# Side-chain replacements in a minibinder against an alkaline-shock protein

Target, an alkaline-shock protein from unclassified Candidatus Epulonipiscium: MQRIANEQGDIEINEDVIASICGICAGECYGIVGMASRNVKDGIVKLLLRDNVTKGIAVKPNGDHIDIDFHIIVEYGTKISAVTDNLMHTIRYKLKEMLDLKVGTIKIFVEGVRVSY

Starting binder, 93 residues: SGLSKKQVEILALLWMRIEGGPLFPKAKKALKKVLKKLVAGEAEDPQKDLKELYEIYKAEAKENKRKGKFKSKEEEEIADEIIEEMEKLIKEN

Backbone model:
Amino acid sequence: MQRIANEQGDIEINEDVIASICGICAGECYGIVGMASRNVKDGIVKLLLRDNVTKGIAVKPNGDHIDIDFHIIVEYGTKISAVTDNLMHTIRYKLKEMLDLKVGTIKIFVEGVRVSY
Amino acid sequence: SGLSKKQVEILALLWMRIEGGPLFPKAKKALKKVLKKLVAGEAEDPQKDLKELYEIYKAEAKENKRKGKFKSKEEEEIADEIIEEMEKLIKEN
């Protein structure tokens, strides 16, 4: 549990909960194979039962906002910049709408490209 | 946070499934409140919050099914899968 500042004073944040949300969101994004090599043909709930949803995600408090690192594997044949731009915009949107969280820097490290058959 | 890792994950999954649609307005409101409390470390009884959300979601799914509001059988089956998994995760705690 970490603290961030806002107009009403310091608040505690639970980085594990935020990382879980980010992991689920990233797993739904176009062109991302996922950090745990998810099989998208499985049922929705079976995707939840797979391990390591938060693998490769670090949530870091920074003043009145959070910074987030993603380590991802992208699908072969996708444009990497399109994948990373979409991930950044999706995460900012979802965290603002779900949680009213300010997101500062998002760093995306593309660790590999995978052919998923 | 007072919830298991899998309990948190199913809440995030539920949000991704209902946030953009019109079928679950009560569950959406309750879910947003639960998630905000969890992130802020302000949940006094998160297991109770999860159980209450489960009941709201289940009731709305039942009503949507009865009124024929699901757009496809697949959408209805996804809701049923989420309900079953929430029930399992609640019972395991």

The site is a largely helical surface whose hydrophobic center includes target Val17, Ile21, Ile24, Leu48, Met98 and Leu99, bordered by the charged Glu28, Lys94 and Asp100. Binder helix 1 lies across the center, helix 2 reaches the loops around target Asn14 and Asp100, and helix 4 meets target Ile44 and Val45.

Every structure and binding effect described here is a computational prediction, not a measurement. Each step modifies the running best and is compared with it.

## Step 1: Lys36Tyr

Lys36Tyr, in binder helix 2, is predicted to diminish binding, so the starting design remains the running best. Both side chains rest against target Leu99, but the neutral tyrosine cannot keep the lysine's salt bridge to target Asp100. This edge of the site may prefer a flexible, positively charged partner.

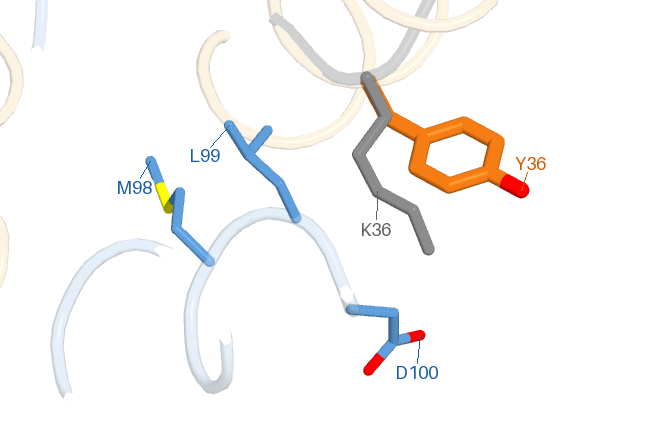
Lys36Tyr beside target Met98, Leu99 and Asp100, with the old side chain gray, the new one orange and target residues blue. The close-ups each come from a single predicted structure, whose polar contacts are dashed; a bond that most other predictions lack is treated as absent in the text.

## Step 2: Leu13Val and Gly41Asn

With Leu13Val in helix 1 and Gly41Asn in a loop, the binder ranks higher and becomes the running best. The shorter valine keeps target Leu48 and exchanges target Ile44 for Ile24. Where the glycine only grazes the target, asparagine supplies an amide that hydrogen-bonds to target Asn14. That bond is a plausible source of the gain, although the two replacements are not separated.

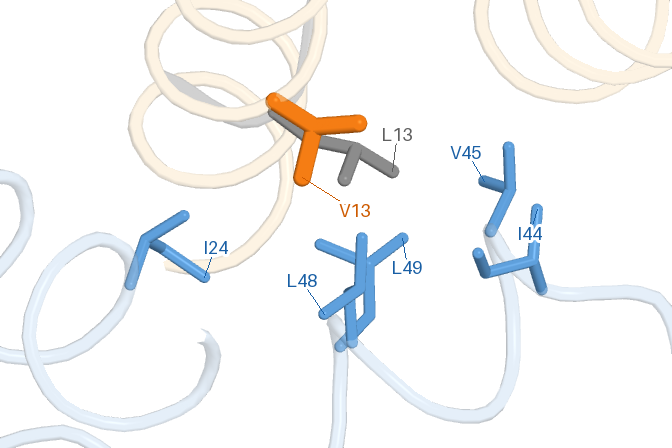
Leu13Val among target Ile24, Ile44 and Leu48.

## Step 3: Leu38Ala

Leu38Ala, in helix 2, is predicted to boost binding and is carried forward. Alanine still touches target Val17, as the leucine does, and binder Glu9 gains contact with target Ile24. Removing bulk may let the helices settle more comfortably against the target.

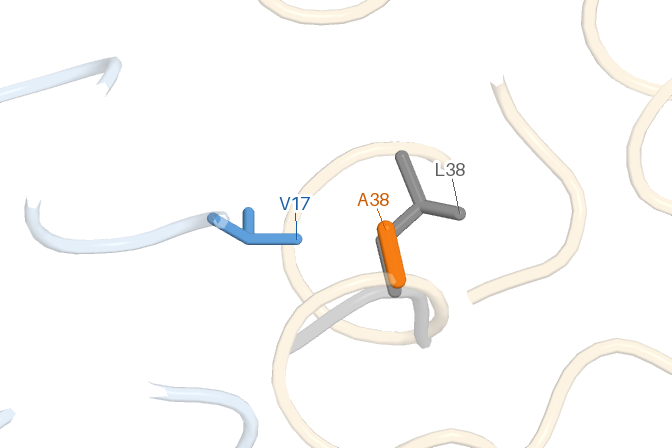
Leu38Ala next to target Val17.

## Step 4: Met16Gln and Leu35Phe

Combining Met16Gln in helix 1 with Leu35Phe in helix 2 gives a design that ranks far lower and is set aside. Glutamine gives up the methionine's contact with target Cys25, stays against Glu28 and hydrogen-bonds to Lys94. Phenylalanine reaches target Leu99 as well as Met98, while nearby binder Lys32 loses its hold on target Glu97 and Met98. This step alone cannot assign the loss to either replacement.

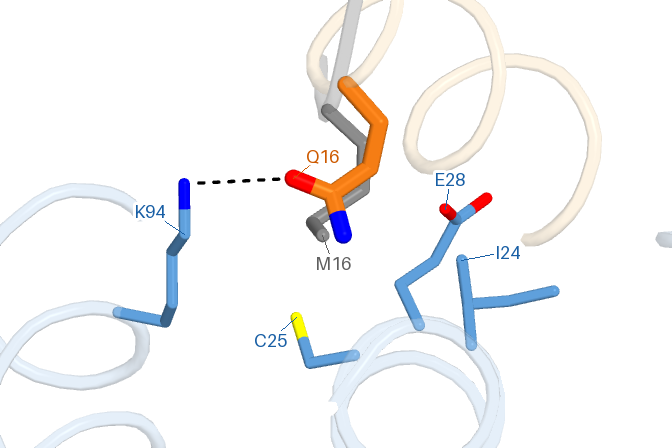
Met16Gln with target Cys25, Glu28 and Lys94.

## Step 5: Leu35Phe

On its own, Leu35Phe is predicted to diminish binding greatly and is not kept. The ring adds target Ile21 and Leu99 to the leucine's contact with Met98. However, binder Ala12 parts from target Ile21, and binder Lys32 loses its hydrogen bond to the target Glu97 backbone. The ring probably crowds its neighbors, and it is sufficient to produce a loss like that in step 4.

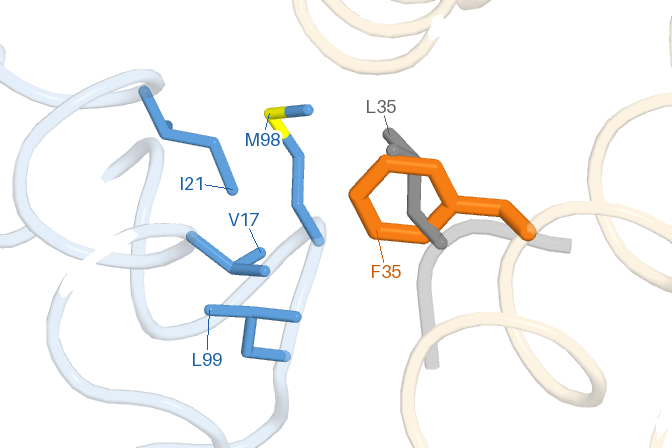
Leu35Phe facing target Ile21, Met98 and Leu99.

## Step 6: Val13Leu, Met16Gln and Glu42Lys

Together, Val13Leu, Met16Gln and Glu42Lys are predicted to boost binding, and all three enter the running best. The restored leucine touches target Ile24 and Leu48, just as valine does, and binder loop position 42 has no lasting target contact with either side chain.

The clearest change is at binder Gln16, which stays against target Cys25 and Glu28 and hydrogen-bonds to both Glu28 and Lys94. Unlike methionine, an amide can donate to a carboxylate while accepting from a lysine. This is a likely contribution, though it is not isolated. Binder Lys6 also gains a hydrogen bond to the target Arg50 backbone.

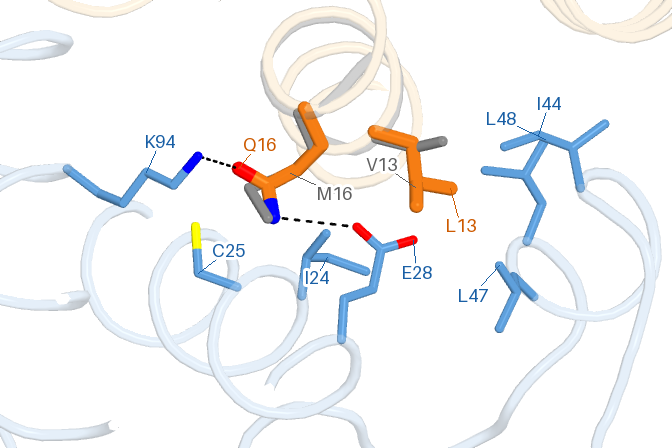
Met16Gln and Val13Leu with target Ile24, Cys25, Glu28, Leu48 and Lys94.

## Step 7: Gln16Pro

The Gln16Pro variant ranks far lower, and glutamine stays. Proline makes neither hydrogen bond and only brushes target Glu28 and Lys94. It also lacks the backbone NH that a helix relies on, so distortion of helix 1 may add to the cost.

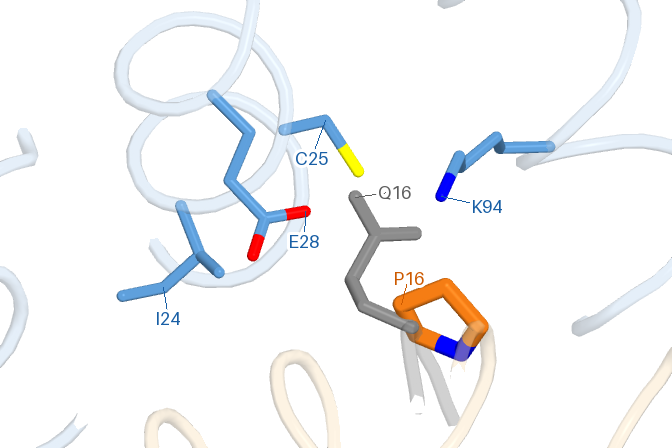
Gln16Pro near target Cys25, Glu28 and Lys94.

## Step 8: Leu35Phe and Tyr57His

Leu35Phe paired with Tyr57His is predicted to diminish binding, and neither is retained. In the running best, binder Leu35 only skims target Ile21, Met98 and Leu99, whereas phenylalanine presses on all three. Binder Lys32 meanwhile loses a salt bridge to target Asp100, again consistent with crowding. Position 57, in binder helix 3, has no persistent target contact before or after.

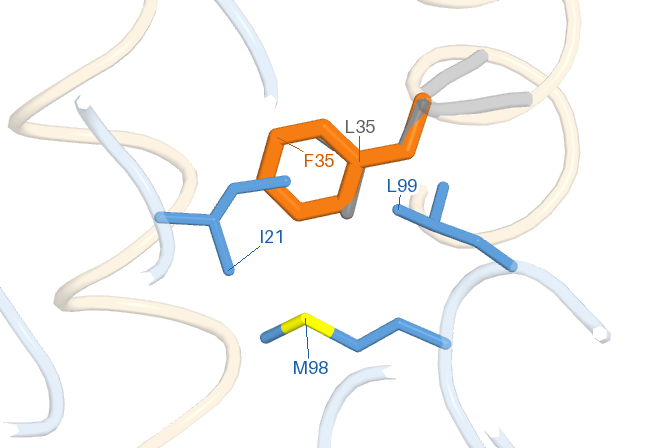
Leu35Phe beside target Ile21, Met98 and Leu99.

## Step 9: Leu35Phe

Applied alone to the current running best, Leu35Phe ranks far lower and is dropped. The ring sits against target Ile21 and Met98, and the links from binder Lys32 to target Asp100 and from binder Lys6 to target Arg50 disappear, as in step 8. Closer contact at one position appears to cost polar interactions elsewhere. The contacts do not explain why the loss is milder with Tyr57His.

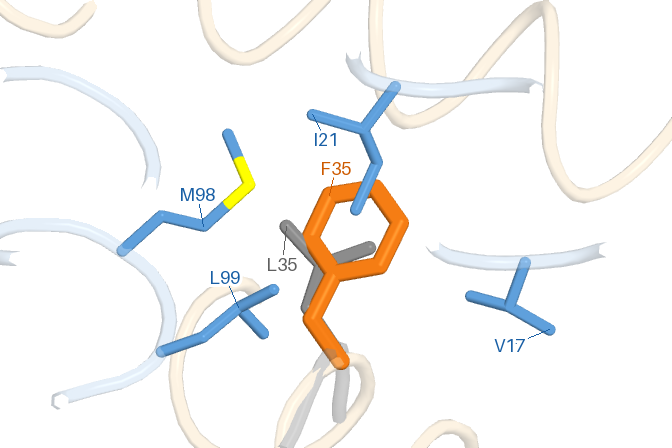
Leu35Phe with target Val17, Ile21, Met98 and Leu99.

## Step 10: Glu9Lys, Lys32Tyr and Glu85Arg

The replacements Glu9Lys, Lys32Tyr and Glu85Arg are predicted to diminish binding sharply, leaving the running best unchanged. The binder shifts on the target. Its Lys9 leaves target Val53 for a salt bridge with Asp51 and a hydrogen bond to the Arg50 backbone. Its Tyr32 keeps target Met98 but loses the lysine's polar links to Glu97 and Asp100, while position 85 in helix 4 makes no stable contact. The new bonds apparently fail to offset the disruption, but no single replacement can be blamed.

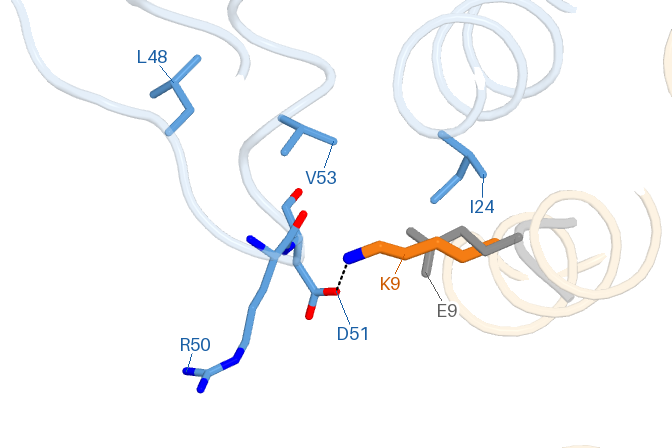
Glu9Lys with target Ile24, Arg50, Asp51 and Val53.

## Step 11: Val39Ile

Val39Ile, in helix 2, ranks far lower, so valine is kept. The valine nestles among target Ile13, Val17, Ile18 and Leu99 while its backbone hydrogen-bonds to that of target Asn14. Isoleucine preserves this bond but trades target Ile13 and Leu99 for Leu101, and contacts along binder helix 1 rearrange. So large an effect from one added methylene suggests a closely fitted pocket.

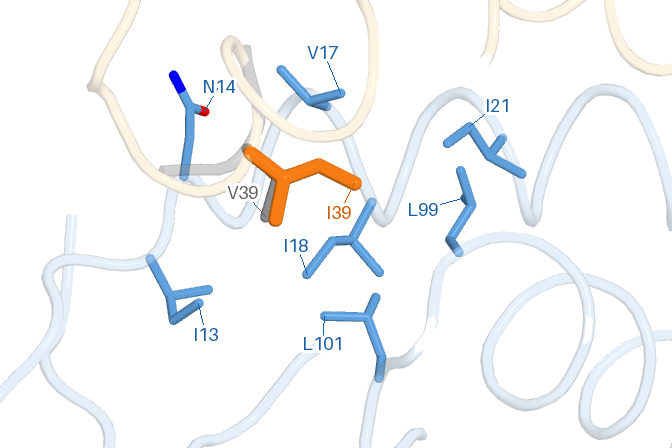
Val39Ile among target Ile13, Asn14, Val17, Ile18, Leu99 and Leu101.

## Step 12: Arg17Ala and Ala40Leu

Arg17Ala in helix 1 and Ala40Leu in helix 2 leave predicted binding essentially unchanged and are not adopted. Binder position 17 exchanges a salt bridge with target Glu28 for nonpolar contact with target Val40, and binder position 40 remains at the fringe. A new salt bridge from binder Glu77 to target Lys41 may help compensate. In this combination, at least, the arginine is dispensable.

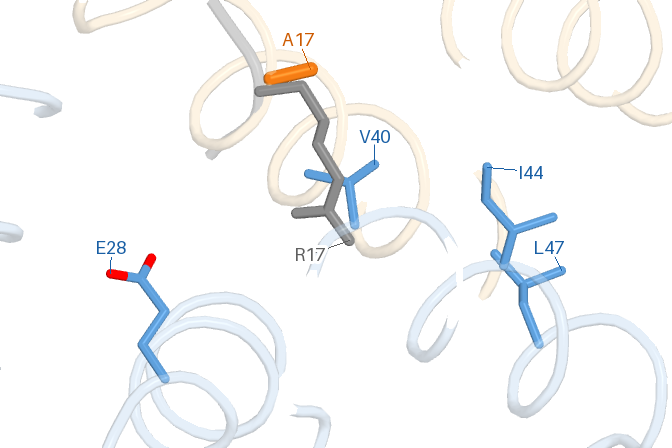
Arg17Ala near target Glu28, Val40 and Ile44.

## Step 13: Lys5Ser, Ile10Phe and Glu19Gln

A binder carrying Lys5Ser, Ile10Phe and Glu19Gln, all in helix 1, ranks far lower and is discarded. Its positions 5 and 10 have little or no target contact in either form. Neutralizing binder Glu19 removes its salt bridge to target Lys94, and the bridge from binder Arg17 to target Glu28 also goes. Lost charge pairing is a reasonable explanation, though the other two replacements may contribute.

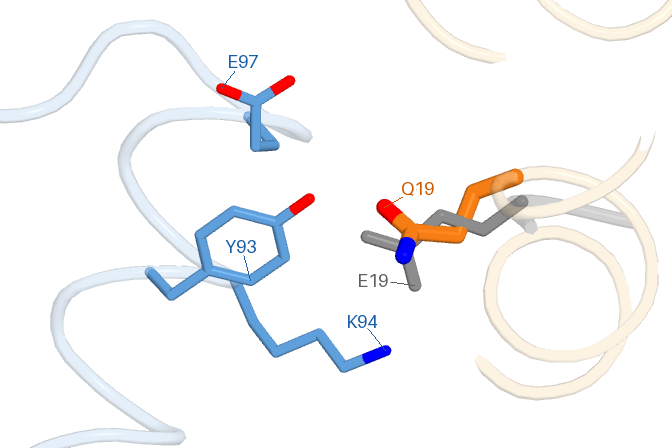
Glu19Gln beside target Tyr93, Lys94 and Glu97.

## Step 14: Trp15Phe, Arg17Ala and Glu81Ser

Trp15Phe, Arg17Ala and Glu81Ser are jointly predicted to diminish binding greatly, and none is carried forward. Phenylalanine covers target Glu97 and Met98 with a smaller ring than tryptophan, and the short serine in helix 4 no longer reaches target Val45. Alanine again swaps target Glu28 for Val40. Because Arg17Ala is tolerated in step 12, suspicion falls on the smaller side chains at binder positions 15 and 81, or on the combination.

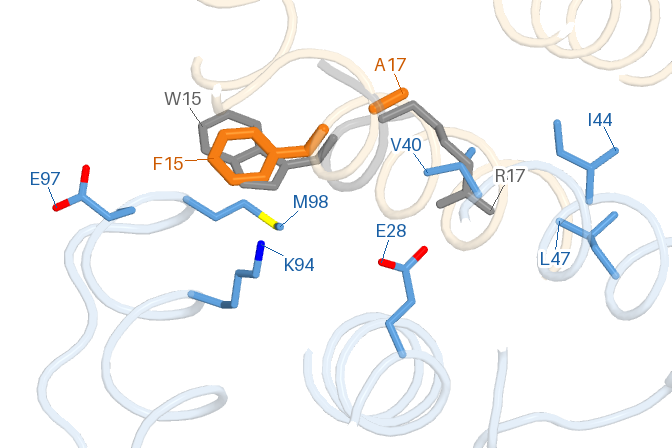
Trp15Phe and Arg17Ala with target Glu28, Val40, Glu97 and Met98.

## Step 15: Glu9Ala and Asn41Gly

With Glu9Ala and Asn41Gly, the design ranks far lower and the running best stands. Alanine retains target Ile24 but falls short of Val53, which the longer glutamate touches. Binder Asn41 has only a marginal association with target Asn14 in the running best, and glycine loses even that while probably loosening the loop. Either change could matter.

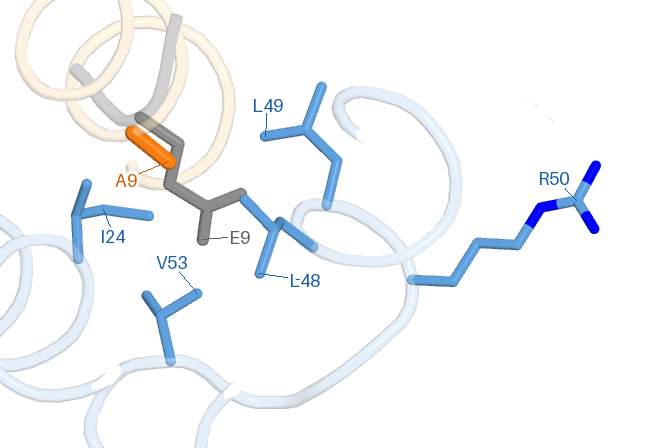
Glu9Ala with target Ile24, Arg50 and Val53.

## Step 16: Val8Met

Val8Met, in helix 1, is predicted to diminish binding strongly and is rejected. Methionine keeps the valine's contact with target Val17 and extends to the charged Asp16. Along the same helix, binder Lys6, Glu9 and Trp15 lose contact with target Arg50, Ile24 and Glu97, respectively. The longer side chain may change how the whole helix sits.

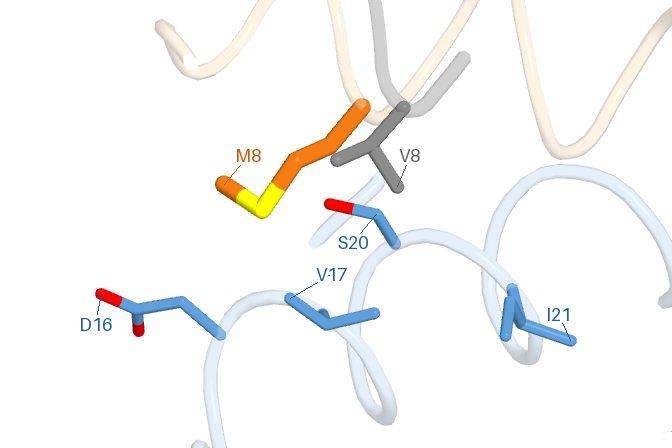
Val8Met beside target Asp16, Val17 and Ser20.

## Step 17: Val8Trp, Glu9Trp and Asn41Arg

The variant with Val8Trp, Glu9Trp and Asn41Arg ranks far lower and is not kept. Its placement on the target cannot be predicted reliably, so no new contacts can be described. Two adjacent tryptophans may be too large for the space where binder Val8 meets target Val17 and binder Glu9 meets target Ile24 and Val53. The arginine's part is unknown.

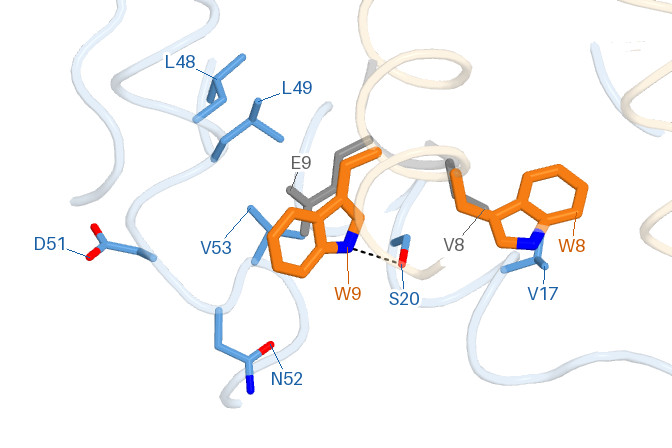
Glu9Trp and Val8Trp with target Val17, Ser20, Leu48 and Val53.

## Step 18: Lys32Arg and Lys36Arg

Lys32Arg with Lys36Arg ranks about level with the running best, which keeps its lysines. Both salt bridges to target Asp100 disappear. Binder Arg32 still hydrogen-bonds to the target Glu97 backbone, however, and binder Arg36 bonds to the backbones of target Glu97 and Met98. Long cationic side chains seem able to engage this edge through either the carboxylate or the backbone carbonyls.

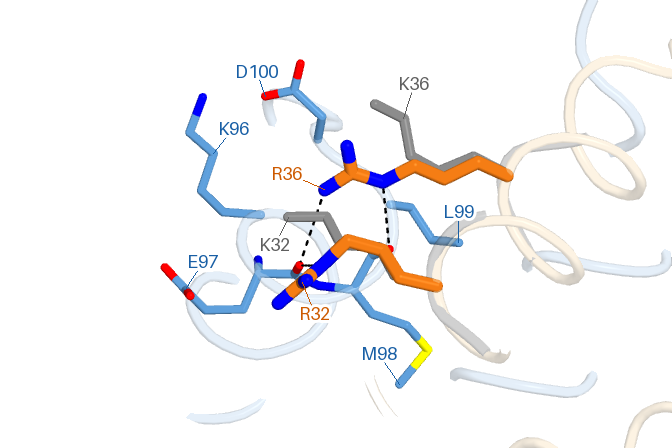
Lys36Arg and Lys32Arg beside target Glu97, Met98, Leu99 and Asp100.

## The resulting design: Met16Gln, Leu38Ala, Gly41Asn and Glu42Lys

The best design overall is the one from step 6: SGLSKKQVEILALLWQRIEGGPLFPKAKKALKKVLKKAVANKAEDPQKDLKELYEIYKAEAKENKRKGKFKSKEEEEIADEIIEEMEKLIKEN

It ranks far higher than the starting binder, and its interface is predicted with confidence. Binder position 13 has returned to its original leucine.

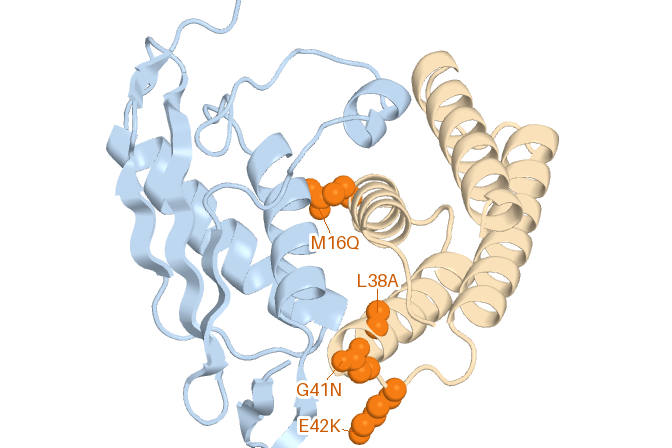
The final complex, with the target pale blue, the binder pale orange and the side chains that differ from the start as orange spheres.

## What the target wants from a binder

The predictions favor closely fitted side chains over the hydrophobic center. Binder Val8 meets target Val17, binder Ala12 and Leu13 cover target Ile21, Ile24 and Leu48, and binder Val39 fills the pocket beside target Ile18 while pairing with the Asn14 backbone. Alanine is preferred to leucine at binder position 38. Binder Glu9, Trp15 and Glu81 extend the interface to target Val53, Met98 and Val45, respectively, although support for them, and for binder Asn41, comes only from combined replacements.

At the charged border, the predictions favor complementary polar groups: an amide at binder position 16 between target Glu28 and Lys94, an acid at binder position 19 facing target Lys94, and lysine or arginine at binder positions 32 and 36 along the target stretch from Glu97 to Asp100.

They disfavor proline at binder position 16, tyrosine at 36, and extra bulk in the form of methionine at 8, phenylalanine at 35 or isoleucine at 39. Each of these last three reaches new target atoms but displaces contacts elsewhere, and predicted binding falls.